Side-chain swaps in a minibinder against a sigma-70 region 2 protein

The starting design was an 87-residue minibinder, modelled against a mostly helical face of an RNA polymerase sigma-70 region 2 domain-containing protein from Bacilli. Binding was never measured, and every structure and effect described here is a computed prediction.

Target sequence: MTDFEEVLQQFEPMISASIRTLNIYRDYEHFRQTGRIALWQAWQRFDPNKGNFTPYAYRSIRGAMLDELKKENHFSEQVIQMEDEILELTGGTDFIPKNGLSDELFTALLELSLPERQLLHWLFIDEFTQAECAARAGITVAGIKKRRERMLAKLRRKLENGRIG

Starting design: PTLEELAVRALRRMRSGLSEEEAREALKSSEGRELLQALAEEGSVEEAREALEEFLESFEPEDYSSPEEVAFIAAFFVRQRRRKRAR

Here is the predicted structure of the unmutated complex.
Amino acid sequence: MTDFEEVLQQFEPMISASIRTLNIYRDYEHFRQTGRIALWQAWQRFDPNKGNFTPYAYRSIRGAMLDELKKENHFSEQVIQMEDEILELTGGTDFIPKNGLSDELFTALLELSLPERQLLHWLFIDEFTQAECAARAGITVAGIKKRRERMLAKLRRKLENGRIG
Amino acid sequence: PTLEELAVRALRRMRSGLSEEEAREALKSSEGRELLQALAEEGSVEEAREALEEFLESFEPEDYSSPEEVAFIAAFFVRQRRRKRAR
């Protein structure tokens, strides 16, 4: 009976190769862990009566890494989708970003607190109403309105500091 | 058929549109050399052919990123197959 530690040791080169063939050149440890989790799940689910574990494991590892890459690209697409609305609300209509999301906006978004980033996602990605945000956050609608205004003021300040006029 | 010819055929079956020259060039890479070594470890050309046929039956033809990727996976599969048969 082969335990998973032995399987992982044998398949580490496959995980490393998948990182290289997918042109993953940053966040190596994150993607390596993604591959290890996929291998473990494949090991738990594999039915030896339905074929060979090696191709099954490869498809599982590669698929999981591609899904993780799509999440990274999906976040950039989500921010691009909301970029025009944020720039309008913050007075940045004369700013034209290159390659979609501007570096200034992305930097400003990274400086938001965790609750502010969650609210951003709810309002601009999930398109929840402020009442729906309030219900999910466990506070009043007035509380959500204050959090929204504070978030927008922070973004407005960061974008103004980045301008040279 | 030589081990190289078997490997070229396998690469071309797994990656459509790959020319024979492109396949032979890929076999000069480190991944390709590992595949040829793994096939040589099979003991005979016929055993290497059988290992590659099992690889081709186990992995679906897909748009892999490179023929070197295919060579790596084939070498990995052939060696894992031999390891299992030795148990």

The binder rested on the target through its fifth helix and the preceding loop. Along that helix, F72, I73, F76 and F77 covered a patch formed by target Q10, F11, P13, M14, A17, T54, P55 and Y58. Binder E69 met target T21, Y58 and R62, and binder Q80 hydrogen-bonded to target Q10. From the loop, F59 lay against target T54, P55 and Y58, while S65 hydrogen-bonded to the backbone of target T21. Each candidate was made from, and compared with, the best design so far, called the template.

Candidate 1. The swaps were R to T at position 83 and R to E at position 87. The variant was predicted to keep about the affinity of the template. R83, in helix 5, had only grazed target Q10, and the terminal R87 had brushed target T2, E6 and Q10. Neither replacement held a steady contact, but there had apparently been little to lose. The starting design remained the template.

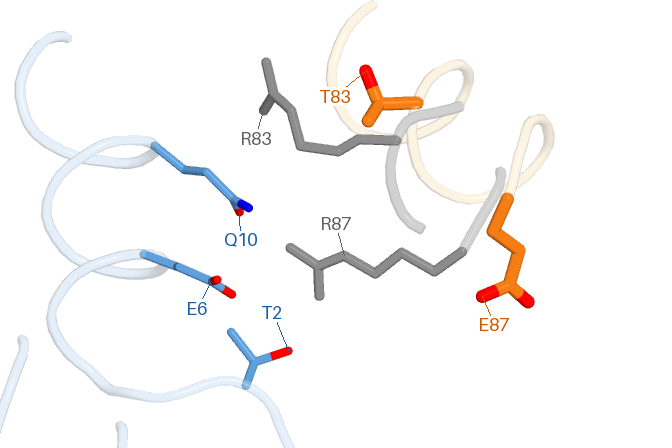
R to T at position 83 and R to E at position 87, with old side chains in gray, new ones in orange, and target T2, E6 and Q10 in blue. Each close-up shows one of several predicted models, with close polar atoms joined by dashes; the discussion ignores those that don't recur across predictions.

Candidate 2. S to T at position 58, with E to T at position 69, was a large predicted loss for binding. The binder could no longer be placed reliably, and the pair was dropped. Binder S58, in helix 4, had made only glancing contacts, whereas E69 had leaned on target T21, hydrogen-bonded to target Y58 and formed a salt bridge with target R62. A short, uncharged threonine is unlikely to replace those interactions, making position 69 the likelier cause, though neither swap was tested alone.

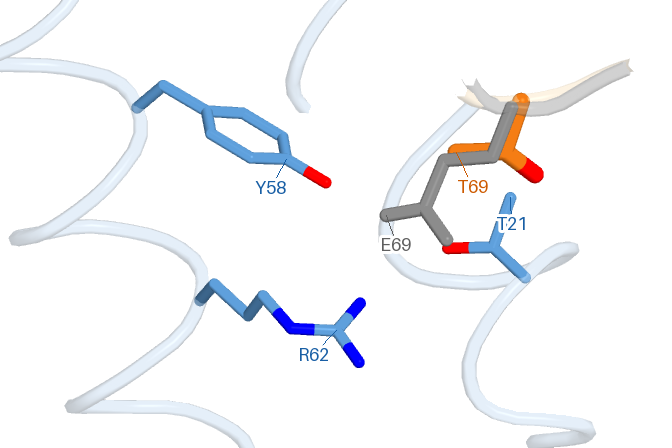
E to T at position 69, overlaid on the earlier pose, with target T21, Y58 and R62.

Candidate 3. When Y to F at position 64 was introduced into the template, predicted binding improved. The loop tyrosine had hardly reached target Y58, but phenylalanine settled against it. Nearby, target R59 gained a backbone hydrogen bond with binder S58, along with packing and a salt bridge from binder D63. Removing the hydroxyl probably made the ring easier to bury and let the loop sit closer. This candidate became the template.

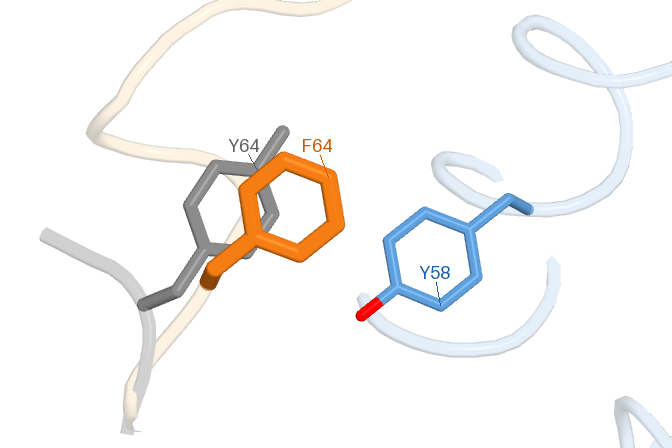
Y to F at position 64, with target Y58.

Candidate 4. The mutant with E to A at position 60 was expected to bind much as the template did. Either side chain at this loop position merely skimmed target R59, suggesting that the acid contributed little. Elsewhere some contacts formed, including binder I73 with target M14, while binder R87 lost a salt bridge to target E6. The swap was not kept.

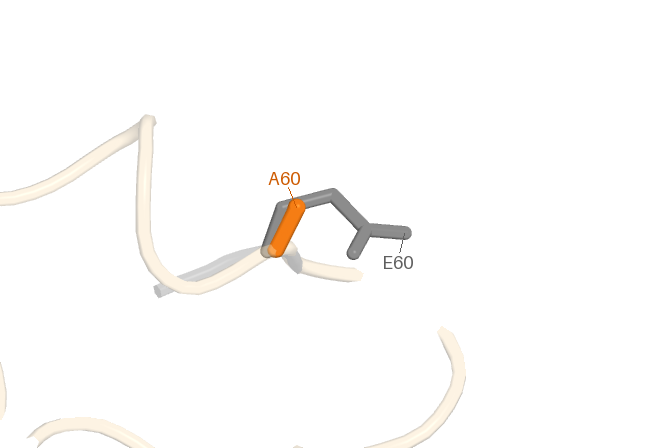
E to A at position 60, with no target residue near enough to be drawn.

Candidate 5. E to V at position 69 was combined with Q to H at position 80, both in helix 5. The variant was predicted to lose much of its affinity, and it had no dependable pose. Valine could supply neither the hydrogen bonds from E69 to target T21 and Y58 nor the charge that paired with target R62. Binder Q80 had bonded to target Q10 and rested on target F11, so either swap may have done harm. Both were discarded.

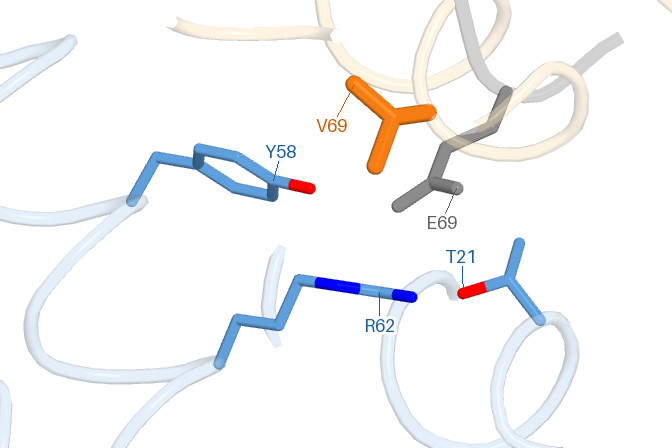
E to V at position 69, with target T21, Y58 and R62.

Candidate 6. S to F at position 58, with R to L at position 87, was computed to be roughly binding-neutral. The phenylalanine kept the serine's contact with target P55 and its backbone hydrogen bond to target R59, and also reached target N52. The leucine gave up the salt bridge to target E6. These changes may have been minor or may have offset each other. The template was unchanged.

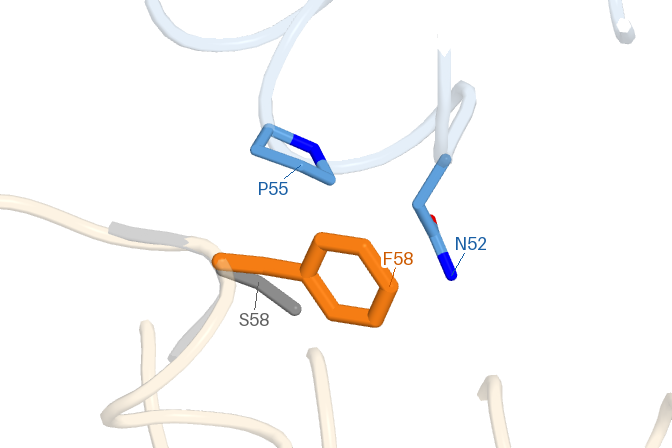
S to F at position 58, with the old binder overlaid on the new pose beside target N52 and P55.

Candidate 7. When S to P at position 16 and R to Q at position 87 were introduced, modelled binding improved. Loop position 16 had no lasting contact with the target before or after, and glutamine lost the terminal salt bridge to target E6. Binder I73 gained packing against target M14. Proline can stiffen a loop, but the contacts did not clearly explain the gain or assign it to either swap. Both entered the template.

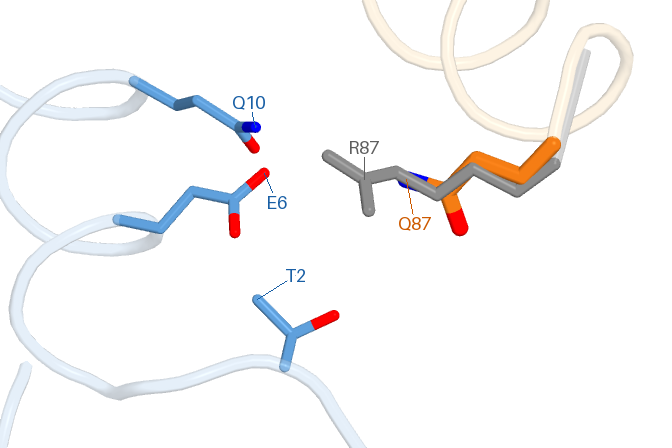
R to Q at position 87, with target T2, E6 and Q10.

Candidate 8. The mutant with D to Y at position 63 and F to V at position 76 was expected to bind far less avidly than the template. Its placement was uncertain. In the loop, D63 had formed a salt bridge with target R59 and a backbone hydrogen bond with target Y58. In helix 5, F76 had spanned target Q10, F11, M14 and T54. Tyrosine removed the charge and valine removed much of the nonpolar surface, so either could account for the loss. Neither was kept.

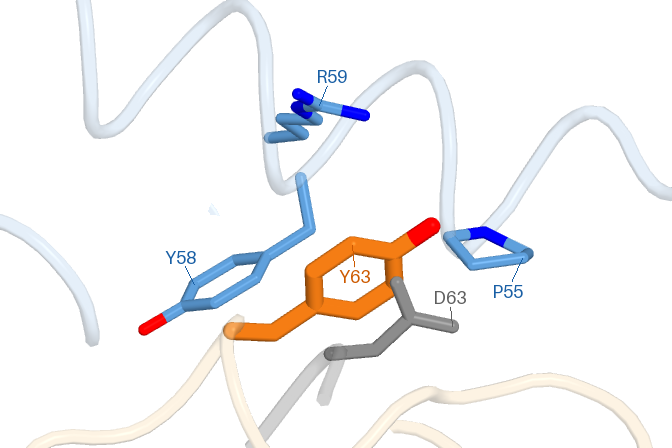
D to Y at position 63, with target P55, Y58 and R59.

Candidate 9. The swaps were S to G at position 58 and F to A at position 72. The variant was predicted to gain affinity. Glycine preserved the backbone hydrogen bond to target R59. Alanine, in helix 5, surrendered the ring's packing on target P13 and A17 and only brushed target A17, R20 and T21. Binder F59 regained contact with target T54, and the backbone hydrogen bond of binder D63 moved from target Y58 to R62. Binder I73 left target M14, and binder Q80 lost its bond to target Q10. The smaller residues may have allowed a better overall seating, though their effects were not separated. This candidate became the template.

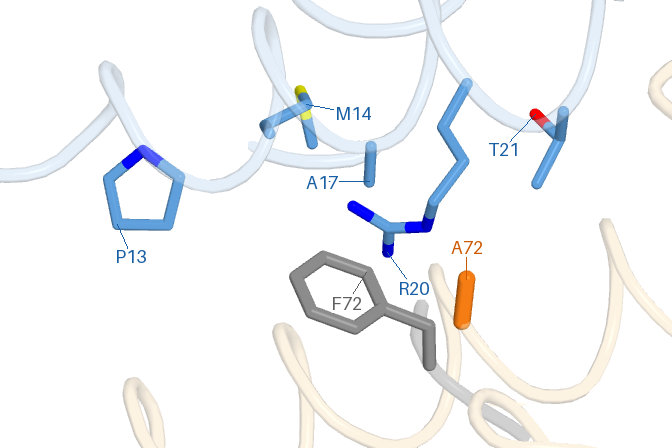
F to A at position 72, with target P13, M14, A17, R20 and T21.

Candidate 10. F to L at position 59, with D to A at position 63, was a large predicted loss for binding. No reliable pose emerged. Both swaps lay in the loop, where F59 had covered target T54, P55 and Y58 and D63 had paired with target R59. Leucine lacks the flat ring and alanine lacks the charge, so the loop may have lost both kinds of support. The pair was set aside.

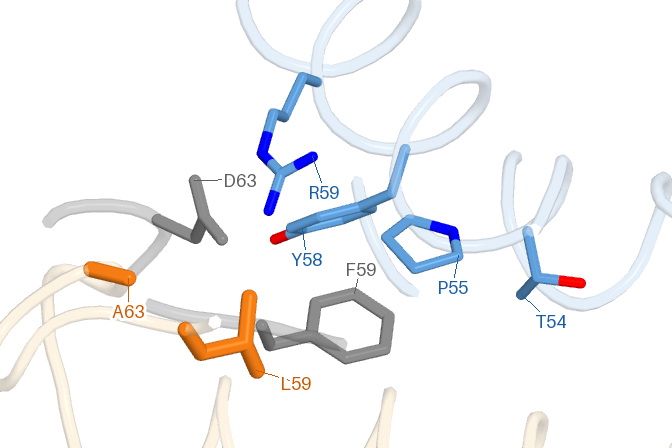
F to L at position 59 and D to A at position 63, overlaid on the earlier pose, with target T54, P55, Y58 and R59.

Candidate 11. When F to Y at position 59 was introduced alone, predicted binding was weakened. Tyrosine still lay against target P55 and Y58 but no longer against T54. Binder Q80 also came away from target F11, although binder D63 recovered its backbone bond to target Y58. The added hydroxyl was probably hard to accommodate on this largely nonpolar patch. The template kept its phenylalanine.

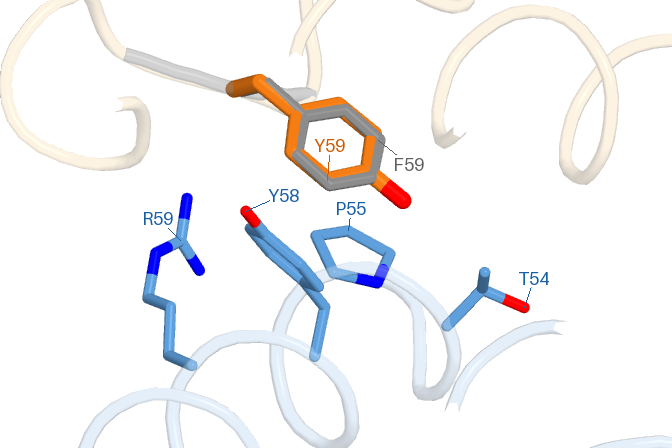
F to Y at position 59, with the old binder overlaid on the new pose beside target T54, P55, Y58 and R59.

Candidate 12. The mutant with E to Q at position 31 and F to I at position 77 was expected to bind much less avidly than the template. E31, in helix 3, had formed a salt bridge with target R20, whereas the neutral glutamine only grazed target T21. In helix 5, isoleucine kept the contact with target T54, but binder F59 lost its own contact there and binder Q80 left target F11. The missing charge, the altered packing or both could have been responsible. Neither swap was retained.

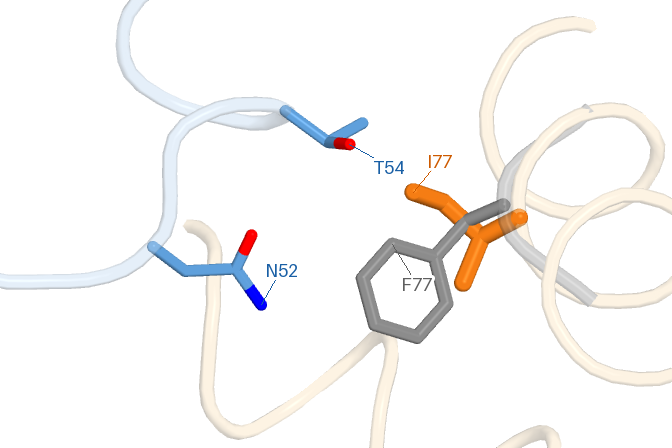
F to I at position 77, with target N52 and T54.

Candidate 13. F to W at position 59 was combined with S to W at position 65. The variant was predicted to lose a great deal of affinity, and its position on the target was unresolved. The larger ring may not have fitted where F59 had met target T54, P55 and Y58. The other tryptophan replaced a small loop serine that had hydrogen-bonded to target R62, so crowding was plausible at either site. The template stood.

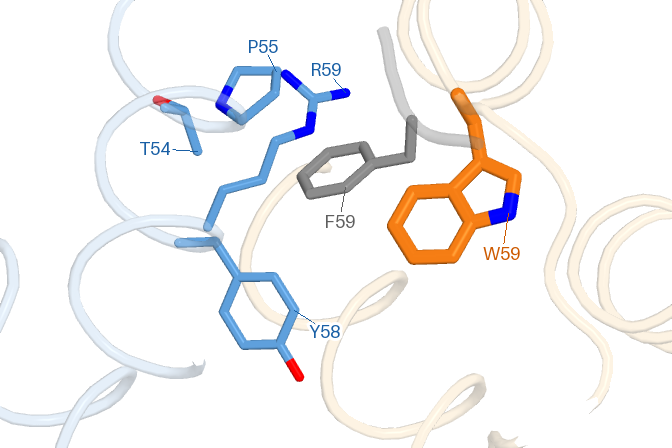
F to W at position 59, overlaid on the earlier pose, with target T54, P55, Y58 and R59.

Candidate 14. E to D at position 62 was predicted to be essentially binding-neutral. Both acids made only marginal contact with target R62 from the loop. Shortening a peripheral side chain while keeping its charge apparently mattered little, and the swap was not carried forward.

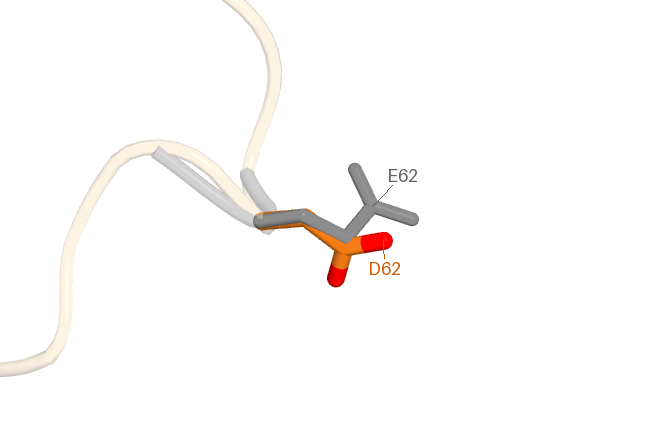
E to D at position 62, with the old binder overlaid on the new pose and no target residue near enough to be drawn.

Candidate 15. When F to W at position 59 and E to R at position 69 were introduced, modelled binding was greatly weakened. No trustworthy pose remained. Binder E69 had lain against target T21, Y58 and R62, and arginine would turn its salt bridge with R62 into a likely repulsion. The tryptophan, shared with candidate 13, may also have disturbed packing around target P55, so the charge reversal could not be singled out. Both swaps were dropped.

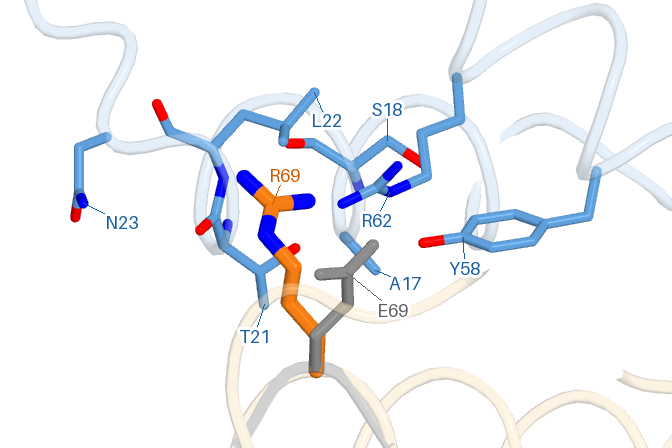
E to R at position 69, overlaid on the earlier pose, with target residues including T21, Y58 and R62.

Candidate 16. The mutant with E to D at position 60 and E to W at position 62 was expected to bind less avidly than the template. The loop glutamates had lightly touched target R59 and R62, respectively, and neither replacement held a steady contact. The binder shifted, and its G58 lost the backbone hydrogen bond to target R59. Since position 60 had tolerated alanine, the bulky tryptophan was the likelier, though unproven, cause. The template was retained.

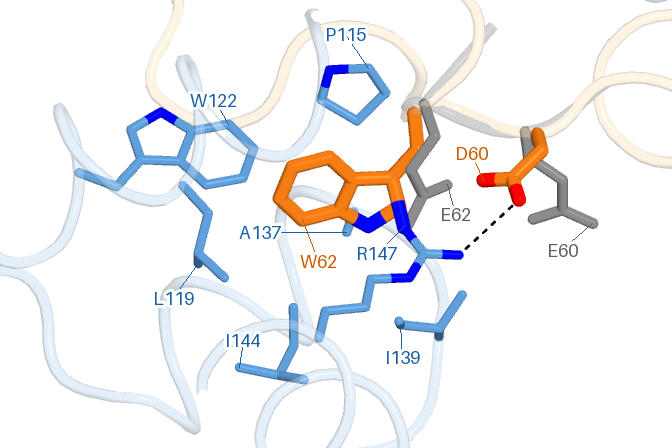
E to D at position 60 and E to W at position 62, with the old binder overlaid on the new pose beside target residues including L119, W122, I144 and R147.

Candidate 17. The swaps were E to R at position 60 and K to E at position 84. The variant was predicted to gain affinity. The local contacts did not explain this: the new loop arginine put a positive charge near target R59, and position 84, in helix 5, only skimmed target T54 before and after. The benefit may have been indirect, as binder Q80 recovered its hydrogen bond to target Q10 and binder R83 settled against the same residue. Both swaps were carried forward.

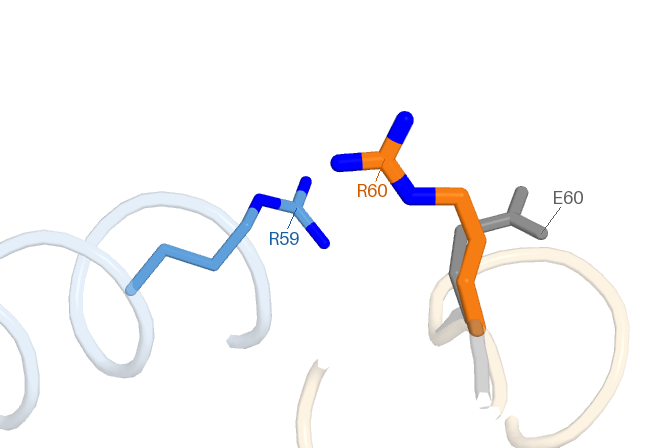
E to R at position 60, with target R59.

Candidate 17 was the best design overall, with a confidently modelled interface and far better predicted binding than the start. It carried S to P at position 16, S to G at 58, E to R at 60, Y to F at 64, F to A at 72, K to E at 84 and R to Q at 87.

Final design: PTLEELAVRALRRMRPGLSEEEAREALKSSEGRELLQALAEEGSVEEAREALEEFLEGFRPEDFSSPEEVAAIAAFFVRQRRRERAQ

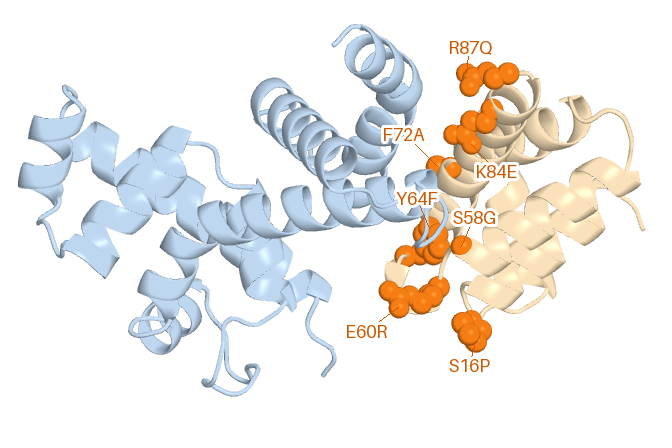
The final complex, with the target in pale blue, the binder in pale orange and the side chains that differ from the start as orange spheres.

The predictions favored a binder that laid nonpolar side chains across the target's helical face and met the surrounding arginines with acids. The clearest preferences, each from a single swap, were for phenylalanine over tyrosine at binder position 59, against target T54, P55 and Y58, and at binder position 64, against target Y58. Binder I73, F76 and F77 completed the nonpolar surface. Binder E31, D63 and E69 paired with target R20, R59 and R62, respectively, while binder S65 and Q80 hydrogen-bonded to target R62 and Q10.

The predictions disfavored candidates that removed those acids, reduced F76 or F77 to aliphatic residues, put leucine or tryptophan at binder position 59, or put tryptophan at 62 or 65. All of that evidence came from paired swaps. Binder position 58, which bonded through the backbone, accepted both glycine and phenylalanine, position 72 did not need a ring, and positions 60 and 87 accepted changes of charge.